# Reading an acidic patch: a nanobody against a RelE/ParE family toxin

The most distinctive residue at this site is an aspartate in a loop of the target, a type II toxin-antitoxin system RelE/ParE family toxin from Bacillota. In the cell, toxins of this family are typically held in check by a partner antitoxin. The binder is a nanobody, a single antibody domain that reads its target mainly through three loops, CDR1, CDR2 and CDR3.

Target sequence: MRIHFSSTKIEKILTNERLINRNYNKEHAKRIKSRLTELQSARNLSEIPQTPPPRRHKLNGDYRDCWGIDYSRNFRIIIEPMGNFDISDLSTITEVKIVTLEDYH

Starting nanobody: QVQLVESGGGLVQPGGSLRLSCAASGFILSDYNMNWYRQVPGQGLEWVTSIRVSGTTYYADSVKGRFTVSRDNPKSTVSLQMNSLKPEDTGVYYCMARDFLNAGYKHWGQGTQVTVSS

Predicted starting complex, target first:
Amino acid sequence: MRIHFSSTKIEKILTNERLINRNYNKEHAKRIKSRLTELQSARNLSEIPQTPPPRRHKLNGDYRDCWGIDYSRNFRIIIEPMGNFDISDLSTITEVKIVTLEDYH
Amino acid sequence: QVQLVESGGGLVQPGGSLRLSCAASGFILSDYNMNWYRQVPGQGLEWVTSIRVSGTTYYADSVKGRFTVSRDNPKSTVSLQMNSLKPEDTGVYYCMARDFLNAGYKHWGQGTQVTVSS
Repeated sequence: MRIHFSSTKIEKILTNERLINRNYNKEHAKRIKSRLTELQSARNLSEIPQTPPPRRHKLNGDYRDCWGIDYSRNFRIIIEPMGNFDISDLSTITEVKIVTLEDYH
Repeated sequence: QVQLVESGGGLVQPGGSLRLSCAASGFILSDYNMNWYRQVPGQGLEWVTSIRVSGTTYYADSVKGRFTVSRDNPKSTVSLQMNSLKPEDTGVYYCMARDFLNAGYKHWGQGTQVTVSS
């Protein structure tokens, strides 16, 4: 998929393996890099598995119309679909924006 | 240092209107998705509305069509226009921003009281 970023700061960190390694522990950095590669390689959002890993899941509340992509048990990447898409058909989502990474419970 | 300060709460009759404001400092507002939550007496914290960096807005079903969220990035403010207020809208309203690199960290304001009573 085409990957966008919510800010130039997040883009700088997540597009540079060295900066990923500086900002995250060794295990998280490895998994974050794997998830980013999987997102980039997928043709559309339906190709990202709902099973762990990456356990793609739709979010609610202040993350309405966003998805979580786990990189550890309590940690996920938050993505928002971009471009022209049908929210009810994940195969139409071919561009995503990385909103943030979070520790969640 | 991120700081959020809510204002504009008060006492209003059912069917009335209030406009809440959230003044933001210590960050560039245009880079953040912004949120309103409320604490209703006897209930948990409830998501009310969000406004994304793109300007896209989302509303809880309970407030959709009555509430309007907006942002003024040059003035570093987010506003919540509340119309057709009901007693069940009574609560403490908070604005919230999530931390940029760890969105598990939430920046909250102090809250503003809204009371809707007949």

Numbering runs sequentially along each chain. The aspartate is the target's D62, and the starting nanobody surrounds it: framework Y37 hydrogen-bonds to it, W47, S50 and N35 lie against it, and R98 from CDR3 forms a salt bridge with it. More acids sit nearby, E80 and E102 among them. Beside them runs a strand, V99 to E102, whose backbone is open to hydrogen bonds, and beyond it a helix offers K9, I10 and I13. The site therefore asks for positive charge in one place and greasy side chains in another.

Every structure and every binding outcome here is computed by a model; none has been measured. Each trial tests one or more swaps on the current lead, the best design so far, which at first is the starting nanobody.

## Trial 1: R98→K/F100→I

Two CDR3 residues change together: arginine 98 becomes lysine, and phenylalanine 100 becomes isoleucine. How would you characterise the impact of R98→K/F100→I on the bound state?

Prediction: The bound state is stabilised, and this variant becomes the current lead.

K98 keeps the salt bridges that R98 makes with the target's D62 and E102, but gives up its contact with Y63. F100 lies against S7, K9 and I10. I100 loses that packing, keeps the backbone hydrogen bond to the target's T100 and adds one with the target's L101. Elsewhere, binder D31 gains a salt bridge with K9, while R52 loses its salt bridge with E80. A plausible reason is that the smaller residue at 100 lets the loop sit closer to the strand, though the trial cannot divide the credit between the swaps.

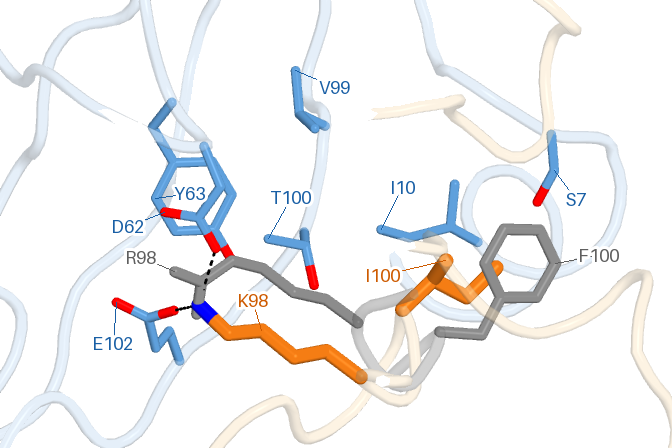
Close-up of R98→K and F100→I, with the old side chains in gray, the new ones in orange and the target's S7, I10, D62, Y63, V99, T100 and E102 in blue. The close-ups each come from a single predicted structure, whose polar contacts are dashed; the discussion ignores those that don't recur across predictions.

## Trial 2: Y59→D

Residue 59 closes CDR2, and here its tyrosine becomes aspartate. Does Y59→D compromise recognition of the target?

Prediction: No, recognition improves, and D59 joins the current lead.

Both residues make the same backbone hydrogen bond to the target's R64, so the side chain itself adds no listed contact. The visible change is next door, where binder R52 regains its salt bridge with E80. Perhaps a side chain smaller than tyrosine simply fits more easily here, but the contacts only hint at why.

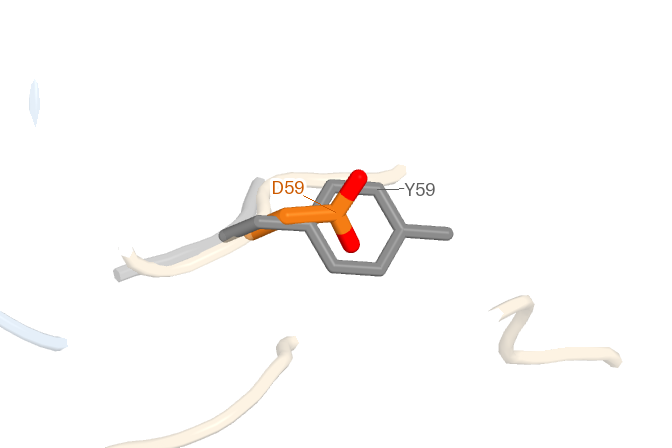
Close-up of Y59→D, where no target residue is close enough to be drawn.

## Trial 3: S54→D

Serine 54, in the middle of CDR2, becomes aspartate. How does S54→D alter the way the binder recognises the target?

Prediction: Recognition is essentially unchanged, so the current lead stays as it was.

S54 only grazes the target's S6 and K97. D54 forms a salt bridge with K97, a sensible match of opposite charges. The new bond brings no predicted gain in this setting; one possible reason is that the cost of stripping water from both charges cancels the benefit.

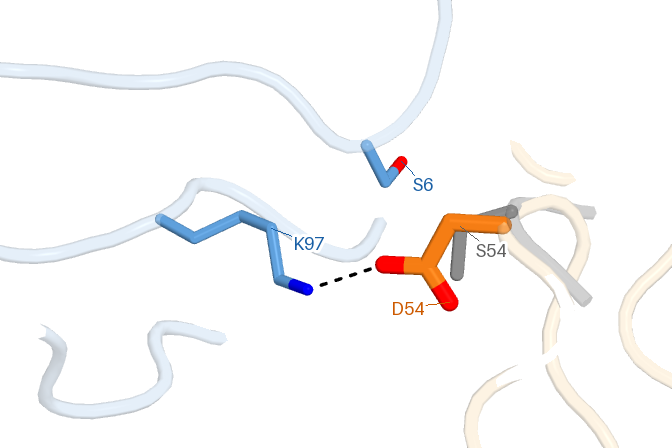
Close-up of S54→D, with the target's S6 and K97.

## Trial 4: A103→P

Alanine 103, in CDR3, becomes proline. Would one anticipate the A103→P variant to bind the target less well than the current lead?

Prediction: Yes, much weaker binding is anticipated, and the lead keeps its alanine.

A103 shares a backbone-to-backbone hydrogen bond with the target's L101 and rests against E102. With proline, the model cannot place the binder reliably, so there are no new contacts to read. A likely cause is proline's rigid ring, which limits the shapes the loop can take just where its backbone meets the strand.

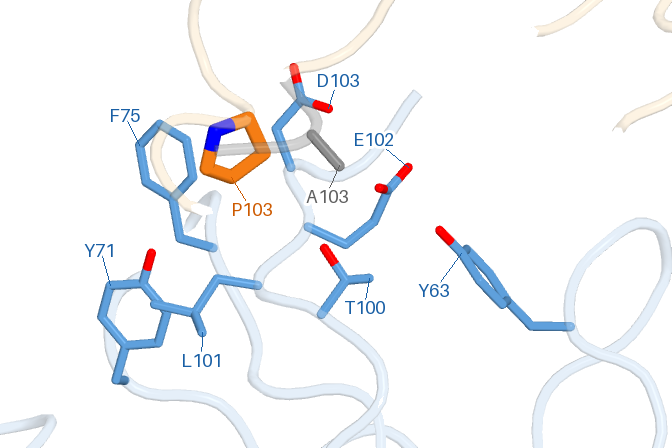
Close-up of A103→P, with the target's Y63, Y71, F75, T100, L101, E102 and D103.

## Trial 5: L101→V

Binder leucine 101, in CDR3, becomes valine, a shorter residue of the same greasy kind. How would you characterise the impact of L101→V on the bound state?

Prediction: The bound state is strongly destabilised, and the swap is not carried forward.

The leucine nestles against the target's K9, I10 and I13, while its backbone hydrogen-bonds to Y24. The valine keeps that bond and still meets K9 and I13, but it loses I10 and touches Y24 instead. The probable reason is size: valine is too short to fill the same greasy space.

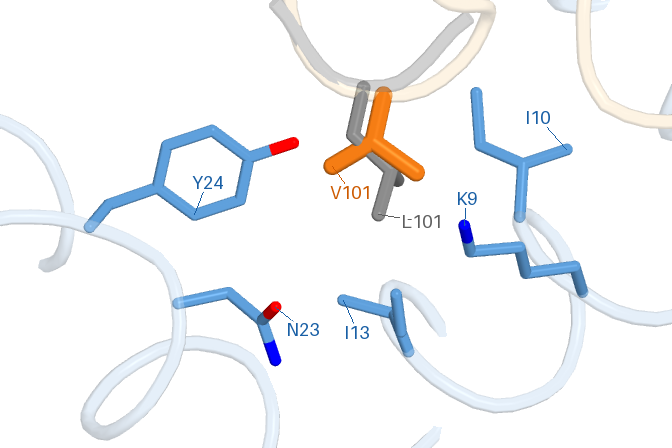
Close-up of L101→V, with the target's K9, I10, I13, N23 and Y24.

## Trial 6: R52→E/I100→L

In CDR2, arginine 52 becomes glutamate; in CDR3, isoleucine 100 becomes leucine. Does R52→E/I100→L compromise recognition of the target?

Prediction: Yes, recognition is severely compromised, and the current lead stands.

R52 hydrogen-bonds to the backbone of the target's D62, forms a salt bridge with E80 and lies against V99. I100 bonds through its backbone to the target's T100 and L101. The variant has no trustworthy placement, so its own contacts are unknown. Reversing the charge at 52 would set acid against acid at E80, a likely source of harm, but the share owed to leucine stays open.

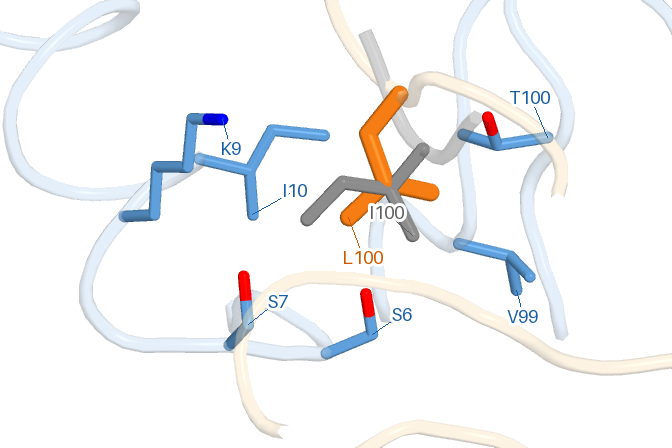
Close-up of I100→L, with the target's S6, S7, K9, I10, V99 and T100.

## Trial 7: N102→D

Asparagine 102, in CDR3, becomes aspartate, nearly the same shape with a negative charge added. How does N102→D alter the way the binder recognises the target?

Prediction: Recognition worsens markedly, so N102 stays in the lead.

N102 makes only marginal contact with the target's L101 and D103. The model gives no dependable pose for the aspartate. Since D103 is itself acidic, repulsion between like charges is a reasonable explanation.

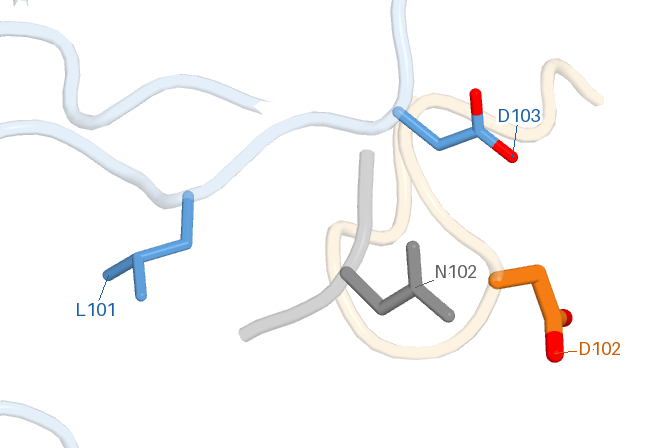
Close-up of N102→D, with the variant laid onto the earlier design's pose and the target's L101 and D103 drawn.

## Trial 8: N33→Y/G104→E

Asparagine 33 in CDR1 becomes tyrosine, and glycine 104 in CDR3 becomes glutamate. Would one anticipate the N33→Y/G104→E variant to bind the target less well than the current lead?

Prediction: Yes, far weaker binding is anticipated, and neither swap is kept.

Both original residues sit at the margin of the interface, N33 beside the target's V99 and T100, G104 beside E102 and D103. The variant's pose is too uncertain to interpret. A glutamate next to two target acids invites repulsion, which may be part of the problem, but the bulky tyrosine could matter as well.

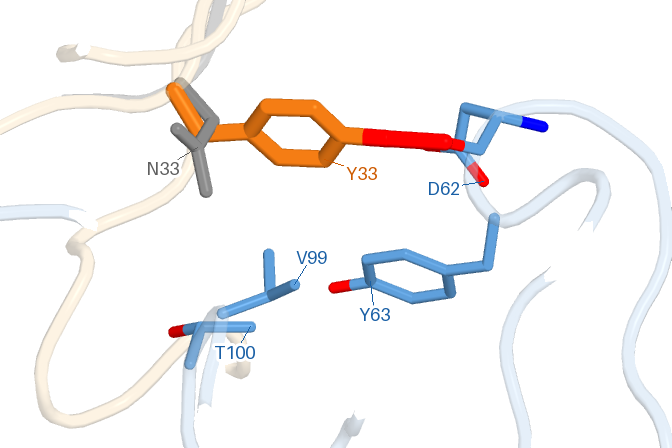
Close-up of N33→Y, with the target's D62, Y63, V99 and T100.

## Trial 9: V53→L

Valine 53, in CDR2, becomes leucine, one carbon longer. How would you characterise the impact of V53→L on the bound state?

Prediction: The bound state is strongly destabilised, and V53 remains in the lead.

Both side chains lie against the target's S6, and no other contact is gained or lost. The contacts therefore do not explain so large a drop.

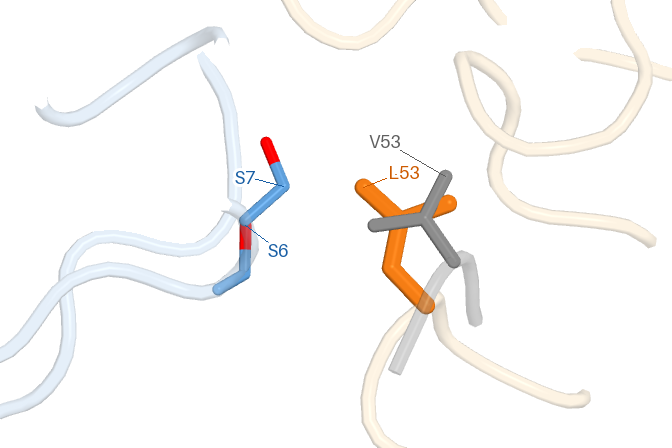
Close-up of V53→L, with the target's S6 and S7.

## Trial 10: I100→T

Binder isoleucine 100 becomes threonine, similar in size but more polar. Does I100→T compromise recognition of the target?

Prediction: Yes, recognition is compromised, and the isoleucine stays.

The backbone hydrogen bonds to the target's T100 and L101 survive intact, so the listed contacts are identical before and after. What differs is the side chain, and the likely reason is that a greasy one suits this spot better than a polar one.

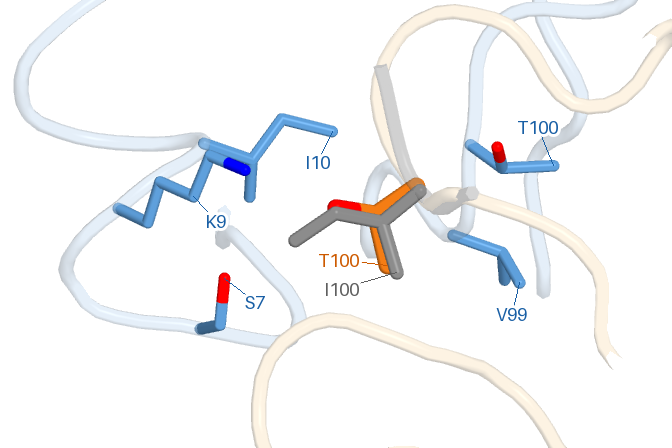
Close-up of I100→T, with the target's S7, K9, I10, V99 and T100.

## Trial 11: N33→L/A103→P

Asparagine 33 becomes leucine, and proline returns at 103. How does N33→L/A103→P alter the way the binder recognises the target?

Prediction: Recognition worsens, and the current lead is unchanged.

L33 gains packing against the target's Y63, V99 and T100, and P103 rests against T100, L101 and E102. Against this, residue 103 loses its backbone hydrogen bond with the target's L101, K98 loses its salt bridge with E102, and V53 comes away from S6. The added greasy contact apparently does not repay the lost polar bonds, though the two swaps cannot be judged separately.

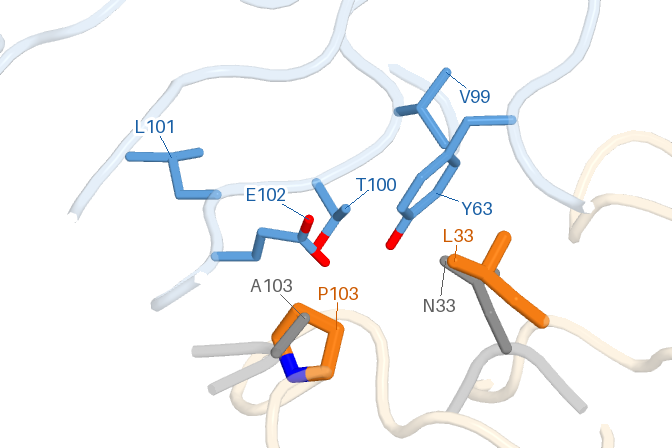
Close-up of N33→L and A103→P, with the target's Y63, V99, T100, L101 and E102.

## Trial 12: D31→E/N35→L

Two CDR1 residues change: aspartate 31 becomes glutamate, and asparagine 35 becomes leucine. Would one anticipate the D31→E/N35→L variant to bind the target less well than the current lead?

Prediction: Yes, much weaker binding is anticipated, so D31 and N35 stay.

D31 pairs with the target's K9 in a salt bridge, and N35 sits at the edge of D62. No reliable pose emerges for the variant. Glutamate keeps the charge, whereas leucine puts a greasy side chain near an acid, so N35→L is the more obvious suspect; the trial does not prove it.

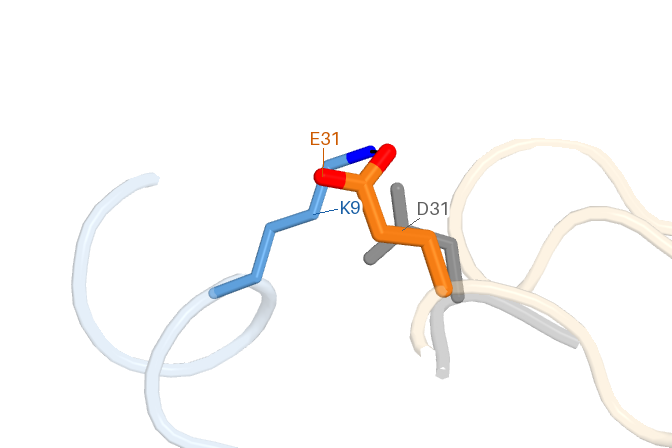
Close-up of D31→E, with the target's K9.

## Trial 13: Y58→R

Tyrosine 58, in CDR2, becomes arginine. How would you characterise the impact of Y58→R on the bound state?

Prediction: The bound state is stabilised, and R58 enters the current lead.

Y58 makes a hydrogen bond to the target's E80. R58 forms salt bridges with both E80 and D65, and lies against D65 too. R52 loses its contact with V99 along the way, while S54 settles against S6. The chemistry is easy to follow: a positive side chain between two acids plausibly gains more than a neutral one.

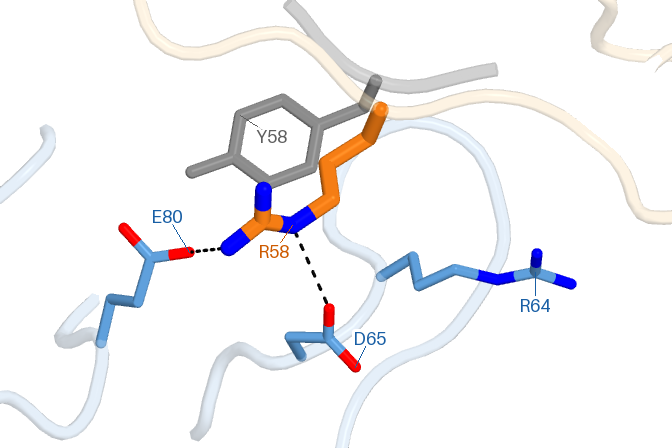
Close-up of Y58→R, with the target's R64, D65 and E80.

## Trial 14: L101→V

The leucine-to-valine swap is tried again, now with R58 in the lead. Does L101→V compromise recognition of the target?

Prediction: Yes, recognition is compromised, and L101 stays.

The valine again keeps the backbone hydrogen bond to the target's Y24 and the contacts with K9 and I13, and again loses I10. S54 also drops its contact with S6. The shorter side chain remains the likeliest reason.

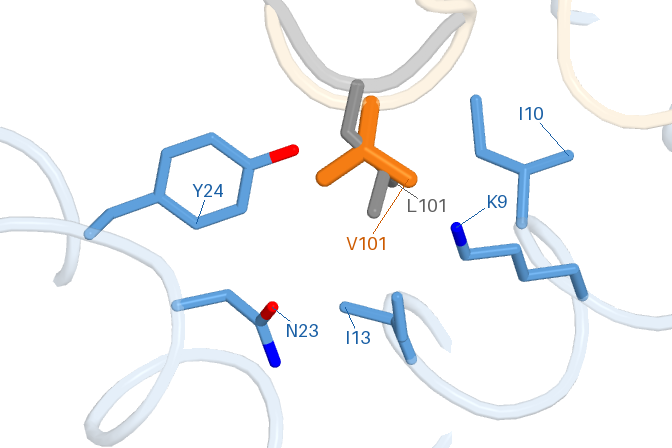
Close-up of L101→V in the later lead, with the target's K9, I10, I13, N23 and Y24.

## Trial 15: D99→W/I100→S

Two neighbours in CDR3 change: aspartate 99 becomes tryptophan, and isoleucine 100 becomes serine. How does D99→W/I100→S alter the way the binder recognises the target?

Prediction: Recognition worsens greatly, and the lead keeps D99 and I100.

In the lead, both residues hydrogen-bond through their backbones to the target's T100, and I100 also bonds with the target's L101. The variant is modelled in a different pose. W99 lies against E17, I20, K33 and L36, and both new residues hydrogen-bond to T37. The large aromatic side chain may draw the loop towards another surface, but the pair was tested only together.

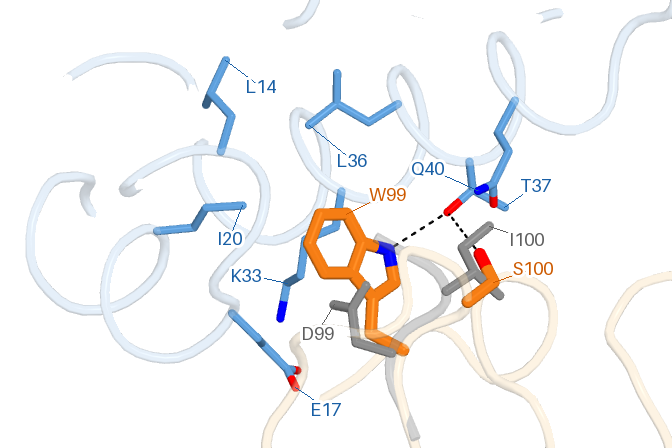
Close-up of D99→W and I100→S, with the old binder laid onto the new pose and the target's L14, E17, I20, K33, L36, T37 and Q40 drawn.

## Trial 16: S54→D/D59→Q

Aspartate returns at 54, while aspartate 59 becomes glutamine. Would one anticipate the S54→D/D59→Q variant to bind the target less well than the current lead?

Prediction: No; one would anticipate better binding, and the variant becomes the current lead.

D54 trades contact with the target's S6 for a salt bridge with K97. Q59 preserves the backbone hydrogen bond to R64. S54→D alone made no difference in an earlier lead, so the gain may depend on the pairing or on R58, now present; D59→Q has no trial of its own to settle the matter.

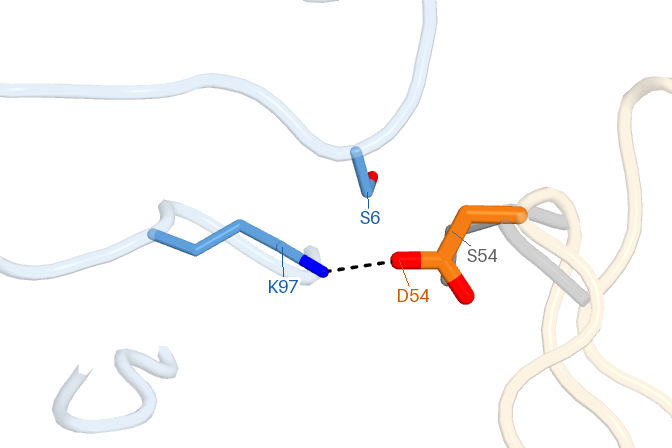
Close-up of S54→D, with the target's S6 and K97.

## Trial 17: R52→N

Arginine 52, in CDR2, becomes asparagine, shorter and uncharged. How would you characterise the impact of R52→N on the bound state?

Prediction: The bound state is destabilised, and R52 stays in the lead.

R52 hydrogen-bonds to the backbone of the target's R64 and forms a salt bridge with E80. N52 does neither and only skims V99. R58 picks up a hydrogen bond to the R64 backbone but loses its salt bridge with D65. Losing a positive charge beside an acid is the simplest explanation.

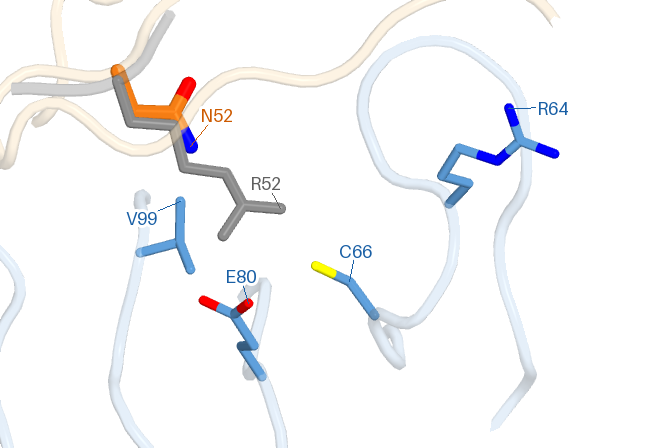
Close-up of R52→N, with the target's R64, C66, E80 and V99.

## Trial 18: G104→I

Glycine 104, in CDR3, becomes isoleucine. Does G104→I compromise recognition of the target?

Prediction: Yes, recognition is compromised, and the glycine stays.

G104 lies at the fringe of the target's E102 and D103. I104 makes fuller contact with D103, yet the outcome is worse. A greasy side chain against a charged acid is a poor match, which probably outweighs the extra contact.

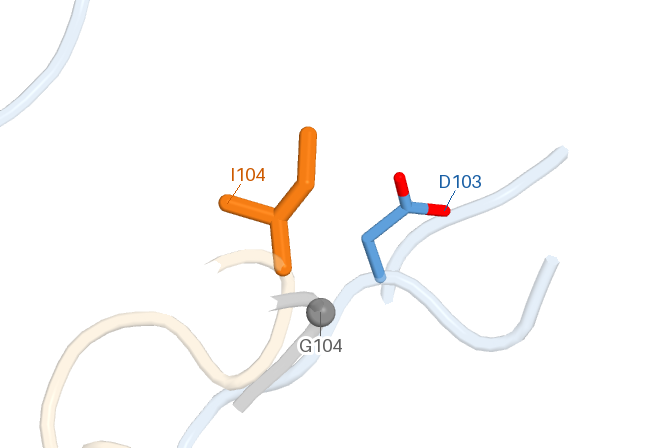
Close-up of G104→I, with the target's D103.

## Trial 19: N33→I/A103→P

Asparagine 33 becomes isoleucine, and proline is tried once more at 103. How does N33→I/A103→P alter the way the binder recognises the target?

Prediction: Recognition is essentially unchanged, so the current lead stays.

I33 now lies against the target's T100, and P103 against F75, L101, E102 and D103. K98 gains hydrogen bonds to T100 and to the backbone of L101. In exchange, residue 103 loses its backbone bond with the target's L101, R52 its bond to the R64 backbone, and R58 its salt bridge with D65. Gains and losses appear to balance, but neither swap can be judged alone.

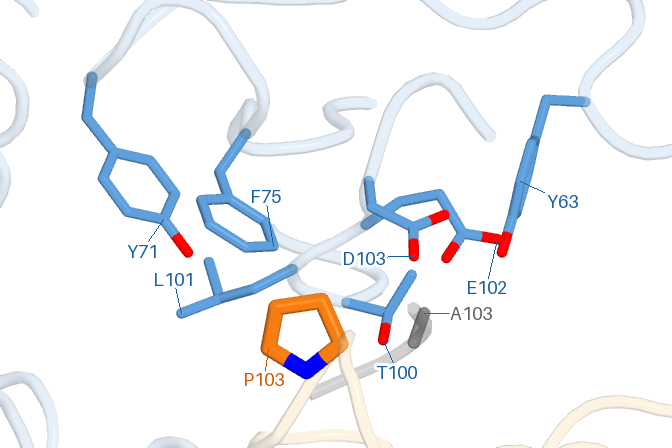
Close-up of A103→P in the later lead, with the target's Y63, Y71, F75, T100, L101, E102 and D103.

## The best design

The best design is the variant from trial 16. It differs from the start by Y58→R, R98→K, F100→I, S54→D and Y59→Q, and is predicted to bind far better than the starting nanobody.

Final nanobody: QVQLVESGGGLVQPGGSLRLSCAASGFILSDYNMNWYRQVPGQGLEWVTSIRVDGTTRQADSVKGRFTVSRDNPKSTVSLQMNSLKPEDTGVYYCMAKDILNAGYKHWGQGTQVTVSS

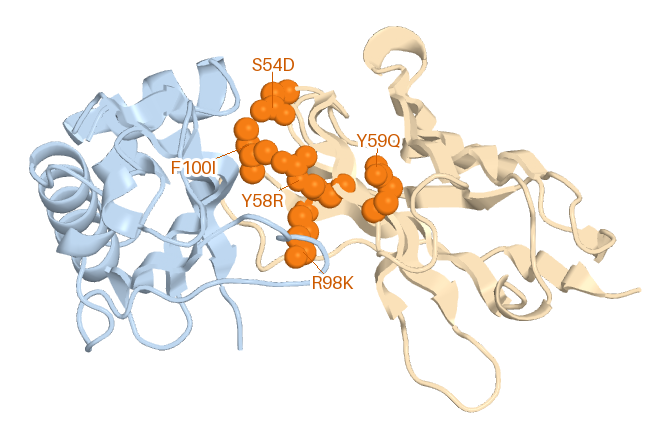
The whole final complex, with the target in pale blue, the binder in pale orange and the side chains that differ from the start as orange spheres.

## What this target wants from a binder

The predictions favor positive charge facing the target's acids. Arginine at 58, between D65 and E80, helps on its own. Arginine at 52 is worth keeping: asparagine is worse, and glutamate fails in company with another swap. At 98, lysine or arginine can bridge D62 and E102, though lysine was tested only alongside F100→I.

They also favor a fitted greasy contact from CDR3. Leucine at 101 should reach I10 and I13, and valine falls short in both leads tried. Isoleucine suits 100 better than threonine does, while leucine and serine there were tried only in combinations.

In CDR2, aspartate at 54 can pair with K97, but its benefit appears only together with glutamine at 59. Position 59 does not need its original tyrosine. Valine at 53 is best left alone, for reasons the contacts do not show.

Near E102 and D103, the predictions advise against added negative charge or grease: aspartate at 102 and isoleucine at 104 both do worse. Proline at 103 is risky; it fails alone, and at best breaks even with a partner swap. D31, which pairs with K9, was altered only in combination, and Y37 and W47, which hold D62, were never varied, so their importance is inferred from contacts alone.